# Fitting a minibinder to a Streptomyces HEAT repeat protein

A tryptophan on a helix is the landmark of this site, offering a broad aromatic surface amid several arginines. It belongs to the target, a HEAT repeat domain-containing protein from Streptomyces.

Target sequence: MGTILKGMSRVRWHELTHAYGSAEEVPGRLSRVAWGDALTSASALSDLGLWLGELSVFDATTEAVPFLWDLAVTDAVANRSGVVQLLMTILEQANPPRLDVQYAAHQAVLDGRGLADRLADDEDPAVRAAAQDLMAAIDNHACEACRPA

Starting minibinder, 84 residues: MEELRERIKKELISIYWAIADAEDEDSEAVEELKERFFELLEKFFEIFGPNDPEAISFLKFSDYLFYDYFGPNDPRLLKLLRYR

A model of the two together, with the target as the first chain:
Amino acid sequence: MGTILKGMSRVRWHELTHAYGSAEEVPGRLSRVAWGDALTSASALSDLGLWLGELSVFDATTEAVPFLWDLAVTDAVANRSGVVQLLMTILEQANPPRLDVQYAAHQAVLDGRGLADRLADDEDPAVRAAAQDLMAAIDNHACEACRPA
Amino acid sequence: MEELRERIKKELISIYWAIADAEDEDSEAVEELKERFFELLEKFFEIFGPNDPEAISFLKFSDYLFYDYFGPNDPRLLKLLRYR
């Protein structure tokens, strides 16, 4: 397994926005989820939830989702089920998508469908349950663009 | 000294974008840039004080660079995070 969270520096976080302003602190919170102890990770994930999905989705949300998937599939991350729950929150907040930012955020979550399917068989029962809920949400989301022709 | 502040700020910005634009973020060259950035940011705090708003701003958008590099319990990272 290579270094997780590769490519975070290529995102111009300070030009992006979340629910409370500039997204400049988002990559620091992602890093704390990746390498922090359980308490540090839980606090960081709570911030990310409020900023990226619990109130609305934003351009920072879309950019953060690939990194959330990276965390969700990394065994060393302390709270992988919480990361999967955040991905589900983001999908549900952007469902049905009406605005361009909602289409972008929900698509970023959908791009990890294969990872969600893998996590639905994870050894950690909390991860399994969260991934199964996310899979159901992905399968049942209401998006005109995602419907078969 | 306003001139010194602006020179350090320009250098910090230049190093940050060199890291951000690197094709291989795992390279020795990027590791050296991260070391240089950390040292210069620490110097910025030493010269202008632990509460300098511009130094704190640089720390806020760049601290993620050091978690992977130093590790979450490295004394150098912990020292830097005290300024926040």

All structures and binding effects described here were predicted by computation, and none was measured in a laboratory.

Initially, the binder's first helix and following loop met the target between Lys6 and His14, while its third helix lay across target Met8, Ser9 and the stretch from Glu25 to Trp35. Each candidate was made from the best design so far, called the reference, and compared with it.

## The loop at target Arg10 and the third helix

The first candidate carried A22M, at a binder loop alanine whose backbone hydrogen-bonded to target Arg10. Against the target, this made for a far worse predicted binder. No reliable bound arrangement emerged, so the cause is uncertain, but a residue that binds through its backbone may still lack room for a long side chain.

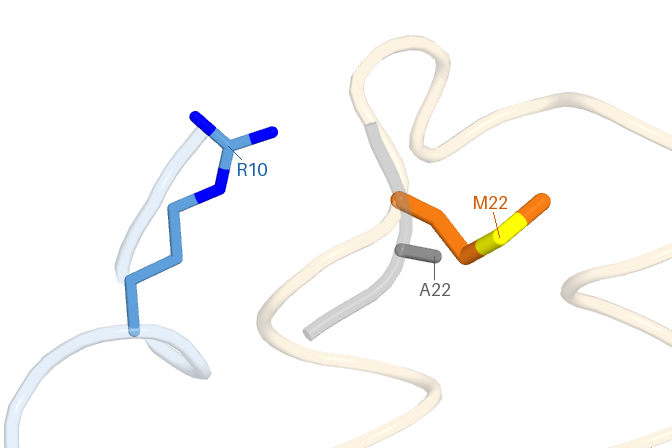
A22M is shown beside target Arg10, with the old side chain gray, the new one orange and the target blue. The close-ups each come from a single predicted structure, whose polar contacts are dashed; the text follows the consensus of the predictions, so the two can differ.

Next came F61M, in helix 3, and L78Q, in helix 4. Binder Phe61 grazed target Glu24, and Leu78 had no lasting target contact. With both mutations, the binder likely ranked above the reference, and it became the new one. Met61 still only grazed Glu24 and Gln78 made no steady contact, leaving the gain unexplained.

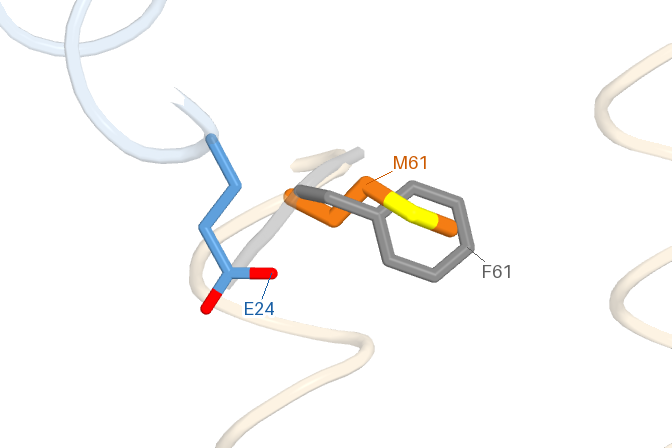
F61M is shown with target Glu24.

D68P replaced a helix 3 aspartate that rested against target Trp35. Per the model, it probably lowered affinity sharply, and no dependable complex was found. Proline lacks the amide hydrogen used in helical hydrogen bonds, so it may have distorted the segment facing Trp35.

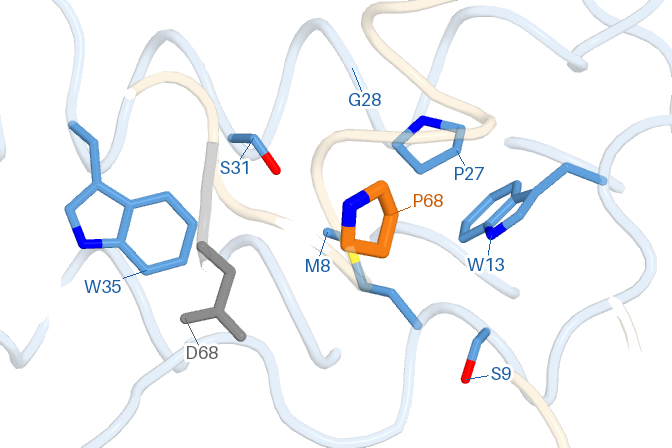
D68P is overlaid on the earlier design's pose, near target Trp13, Ser31 and Trp35.

D21E lengthened a helix 1 aspartate that brushed target Arg10, while Y64F removed the hydroxyl from a helix 3 tyrosine lying against target Met8, Ser9 and Pro27. When both were introduced, predicted binding stayed about the same, and neither was kept. Phe64 retained those neighbours, suggesting that the ring supplied the packing. Glu21 skimmed target Arg10 and Arg12, and binder Ala20 left target Ser9.

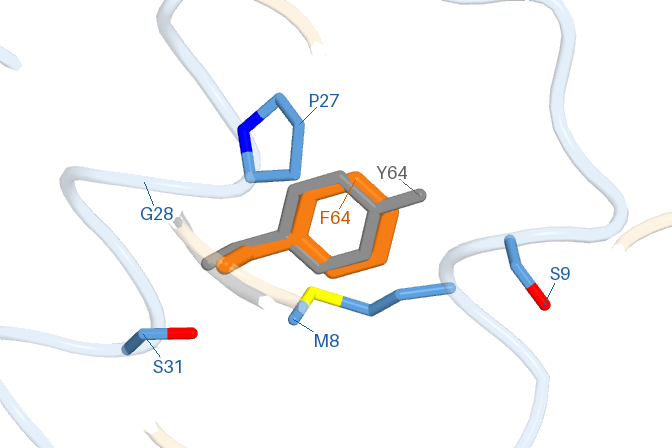
Y64F is shown with target Met8, Ser9 and Pro27.

Y64F returned at the same patch alongside R84E, at the binder's C-terminus. Arg84 had originally paired with target Glu25, close to the like charges of target Arg29 and Arg32, but had no steady partner in the reference. In this binder, the pair boosted predicted binding and was carried forward. Glu84 formed a salt bridge with Arg32, Phe64 packed as before, and binder Ala20 again left Ser9. Charge reversal is a plausible explanation, although R84E was never tested alone.

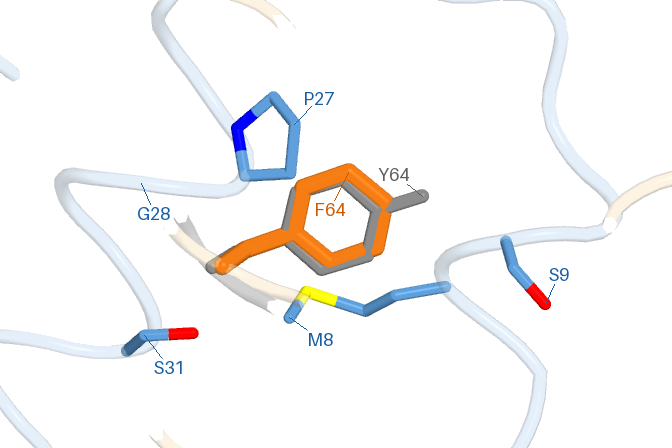
Y64F appears among target Met8, Ser9, Pro27, Gly28 and Ser31.

## The acidic loop and the ends of the site

E25S shortened the binder's loop glutamate, which lay against target Lys6 and hydrogen-bonded to the backbone of target Gly7. It made for a worse predicted binder. Ser25 found no steady partner, binder Ala22 and Glu23 lost their backbone bonds to target Arg10, and binder Asp26 lost its salt bridge to Lys6. Although binder Ala20 regained target Ser9, the glutamate's reach had apparently anchored the whole loop.

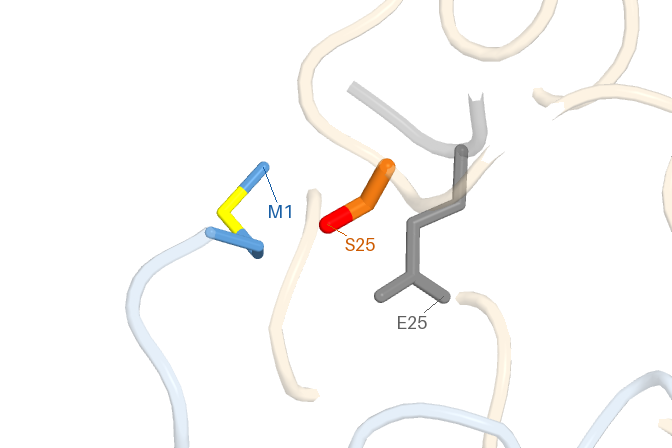
E25S is shown near target Met1, with the old binder overlaid on the new pose.

F70L changed a helix 3 phenylalanine with no persistent target contact. With this mutation, the binder likely ranked alongside the reference, which stayed in place. Leucine made no steady contact either, suggesting that binding did not need this ring.

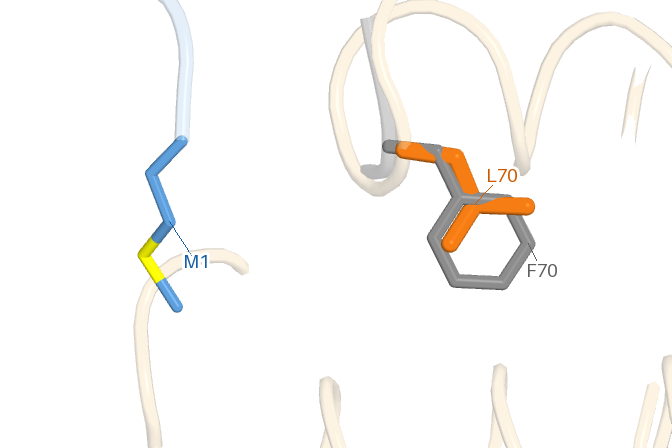
F70L is shown with target Met1.

A22Y revisited the alanine bonded to target Arg10, together with L65N at a helix 3 leucine that grazed target Ser9. Per the model, affinity probably fell steeply, and the binder could not be placed reliably. This echoed A22M and fitted a size limit at position 22, though losing a hydrophobic leucine could also have unsettled the fold.

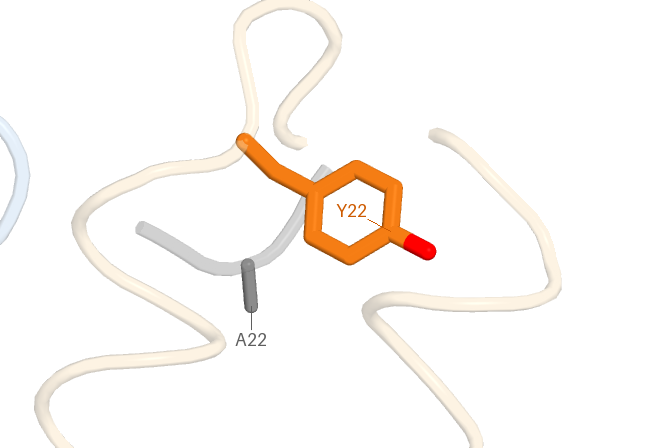
A22Y is shown with no target residue close enough to draw.

F64Y restored the hydroxyl on the ring against target Met8, Ser9 and Pro27, while E84D shortened the acid paired with target Arg32. When both were introduced, predicted binding weakened. Tyr64 kept the same neighbours, but Asp84 scarcely reached Arg32. Aspartate, one methylene shorter, may have been too short for the bridge, though the hydroxyl could share the blame.

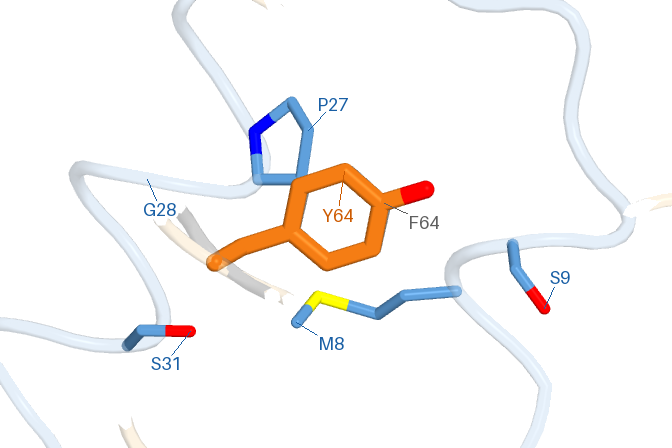
F64Y is shown with target Met8, Ser9 and Pro27.

E23D altered a loop residue whose backbone bonded to target Arg10, and Y69F a helix 3 tyrosine without a steady target partner. In this binder, they greatly reduced predicted binding. No trustworthy complex emerged. Aspartate may have favored another loop shape, or the tyrosine hydroxyl may have supported the fold.

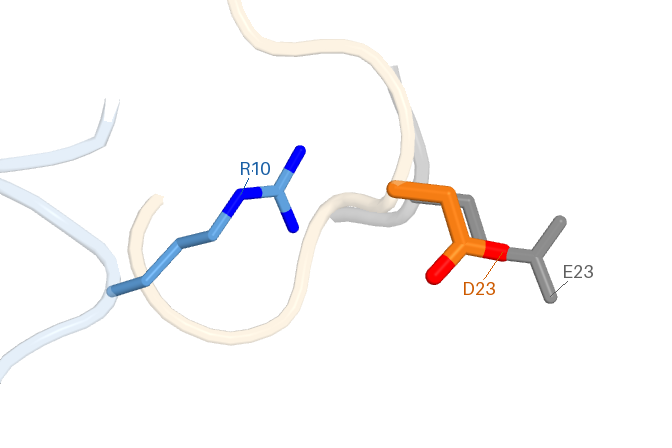
E23D is overlaid on the earlier design's pose beside target Arg10.

## The first helix and target Arg12

W17E replaced a helix 1 tryptophan that by now only brushed target Arg12 and His14. Against the target, it made for a better predicted binder, which became the reference. Glu17 lay against Arg12 and formed a salt bridge with it. A complementary charge probably offered more here than a large, loosely engaged ring.

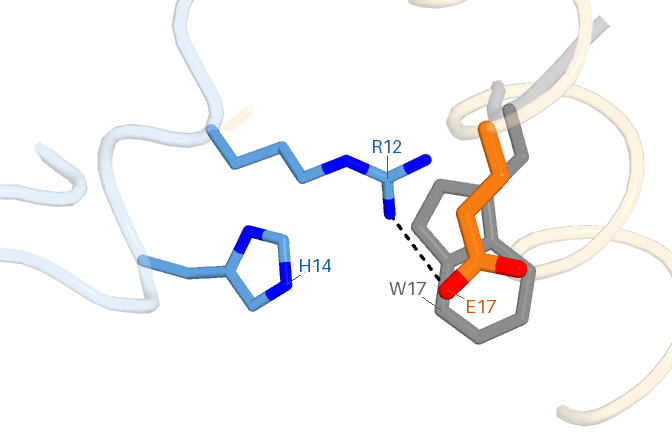
W17E is shown with target Arg12 and His14.

D21E was then combined with E25H. Binder Asp21 now formed a salt bridge with target Arg12, while binder Glu25 still held target Lys6 and Gly7. With these mutations, the binder likely ranked far below the reference. Glu21 had no steady contact, and His25 instead packed and hydrogen-bonded with target Ser9 and Arg10. Those new contacts apparently could not replace the old ones.

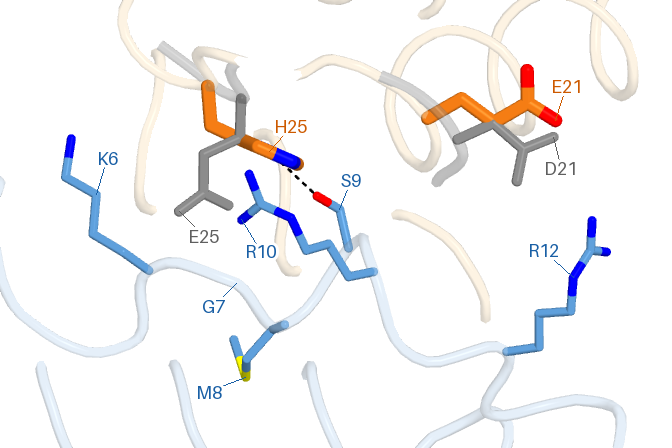
E25H and D21E are shown with target Lys6 through Arg10, and Arg12.

## The patch at target Pro27

I56V trimmed a helix 3 isoleucine lacking steady target contact, and F64W enlarged the ring against target Met8, Ser9 and Pro27. Per the model, the pair probably lowered affinity severely. Val56 remained unengaged and Trp64 touched the same residues, but binder Asp21 lost its bridge to target Arg12. The bulkier ring may have shifted the binder, although I56V could have contributed.

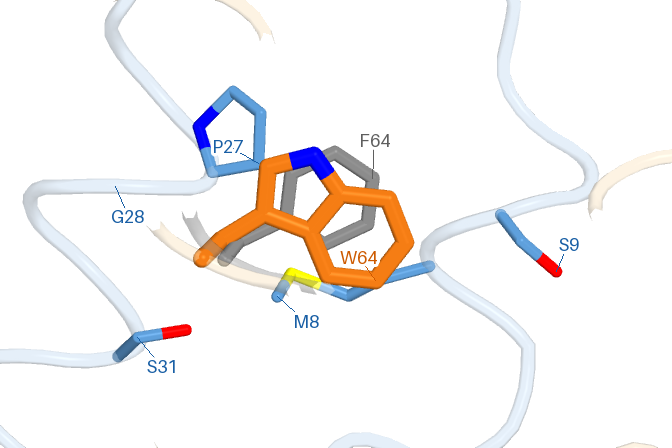
F64W is shown with target Met8, Ser9 and Pro27.

F64Y, on that same patch, was next paired with D68N, which neutralized the aspartate against target Trp35. Once both were introduced, modelled binding weakened. Both positions kept their partners, but binder Met61 lost the packing it had by then gained against target Glu24. Either the added hydroxyl or the missing charge might have been responsible.

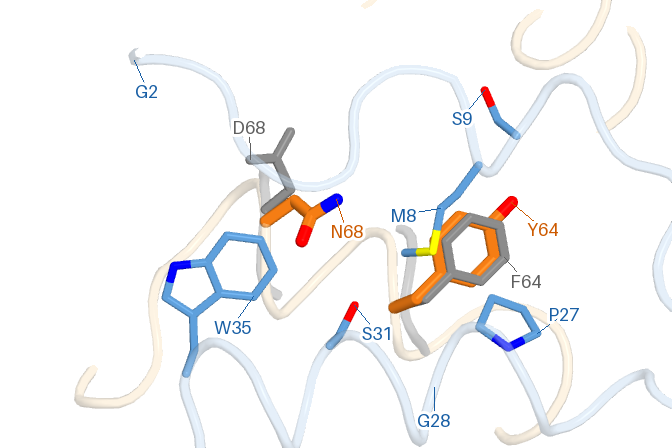
F64Y and D68N are shown with target Met8, Ser9, Pro27 and Trp35.

## The supporting helices and the approach to the loop

F37Y added a hydroxyl to a helix 2 phenylalanine with no regular target contact. In this binder, it left predicted binding essentially unaltered and was not kept. Tyr37 likewise had no steady partner, which probably explains the indifference.

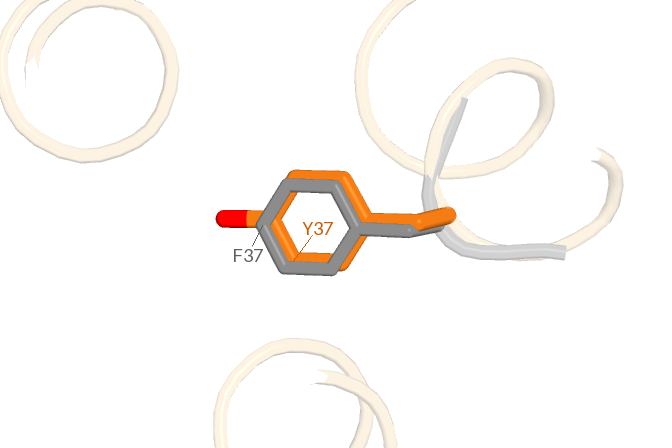
F37Y is shown without any nearby target residue.

E54D shortened a helix 3 glutamate that also lacked a steady target partner. It made for a roughly unchanged predicted binder and was set aside. Asp54 remained unengaged, so its shorter reach presumably mattered little.

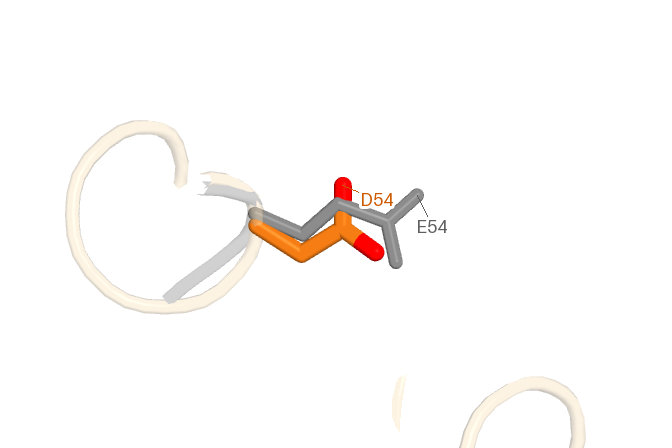
E54D is shown with no target residue within drawing range.

D21P replaced the helix 1 aspartate bridged to target Arg12. With it, the binder likely ranked below the reference. Pro21 made no steady contact, and the loop lost its backbone bonds to target Arg10 and its Glu25 packing against target Lys6. Binder Ala20 instead met target Ser9 and Arg10, and binder Asp24 bridged to Arg10. Besides removing a charge, proline probably redirected the loop.

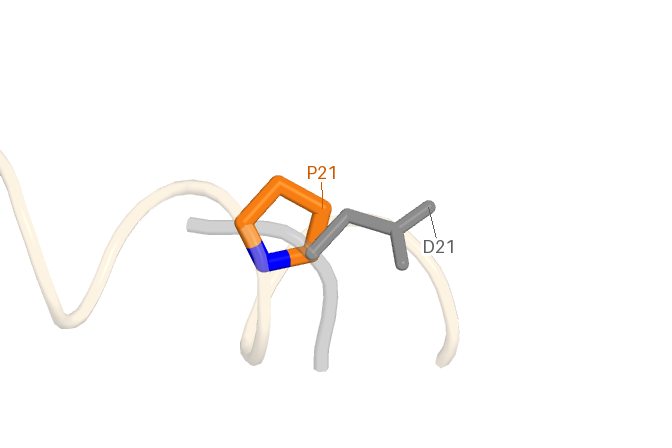
D21P is shown with the old binder overlaid on the new pose and no target residue near enough to draw.

## The whole interface

The best design combined W17E, F61M, Y64F, L78Q and R84E. It ranked far above the start as a predicted binder, with a confidently modelled interface.

Final sequence: MEELRERIKKELISIYEAIADAEDEDSEAVEELKERFFELLEKFFEIFGPNDPEAISFLKMSDFLFYDYFGPNDPRLQKLLRYE

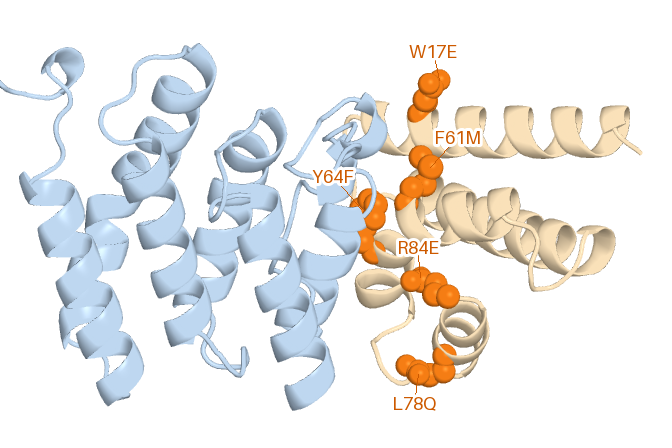
The final complex shows the target in pale blue and the binder in pale orange, with mutated side chains as orange spheres.

The predictions favored acids facing the target's positive charges: binder Glu17 and Asp21 at target Arg12, Asp26 at target Lys6, and Asp63 and Glu84 at target Arg32. In the binder's loop, they favored a small Ala22 and its neighbour Glu23 presenting their backbones to target Arg10, with Glu25 reaching target Lys6 and Gly7.

For packing, the favored design placed Phe64 against target Met8, Ser9 and Pro27, gathered Tyr67, Asp68 and Pro72 around target Trp35, and rested Lys60 and Met61 on target Glu25 and Glu24, respectively.

The predictions argued against bulk at binder position 22, proline at 21 or 68, and replacing Glu25. Less certainly, because these mutations came in pairs, they also disfavored shorter acids at 23 or 84 and tyrosine or tryptophan at 64.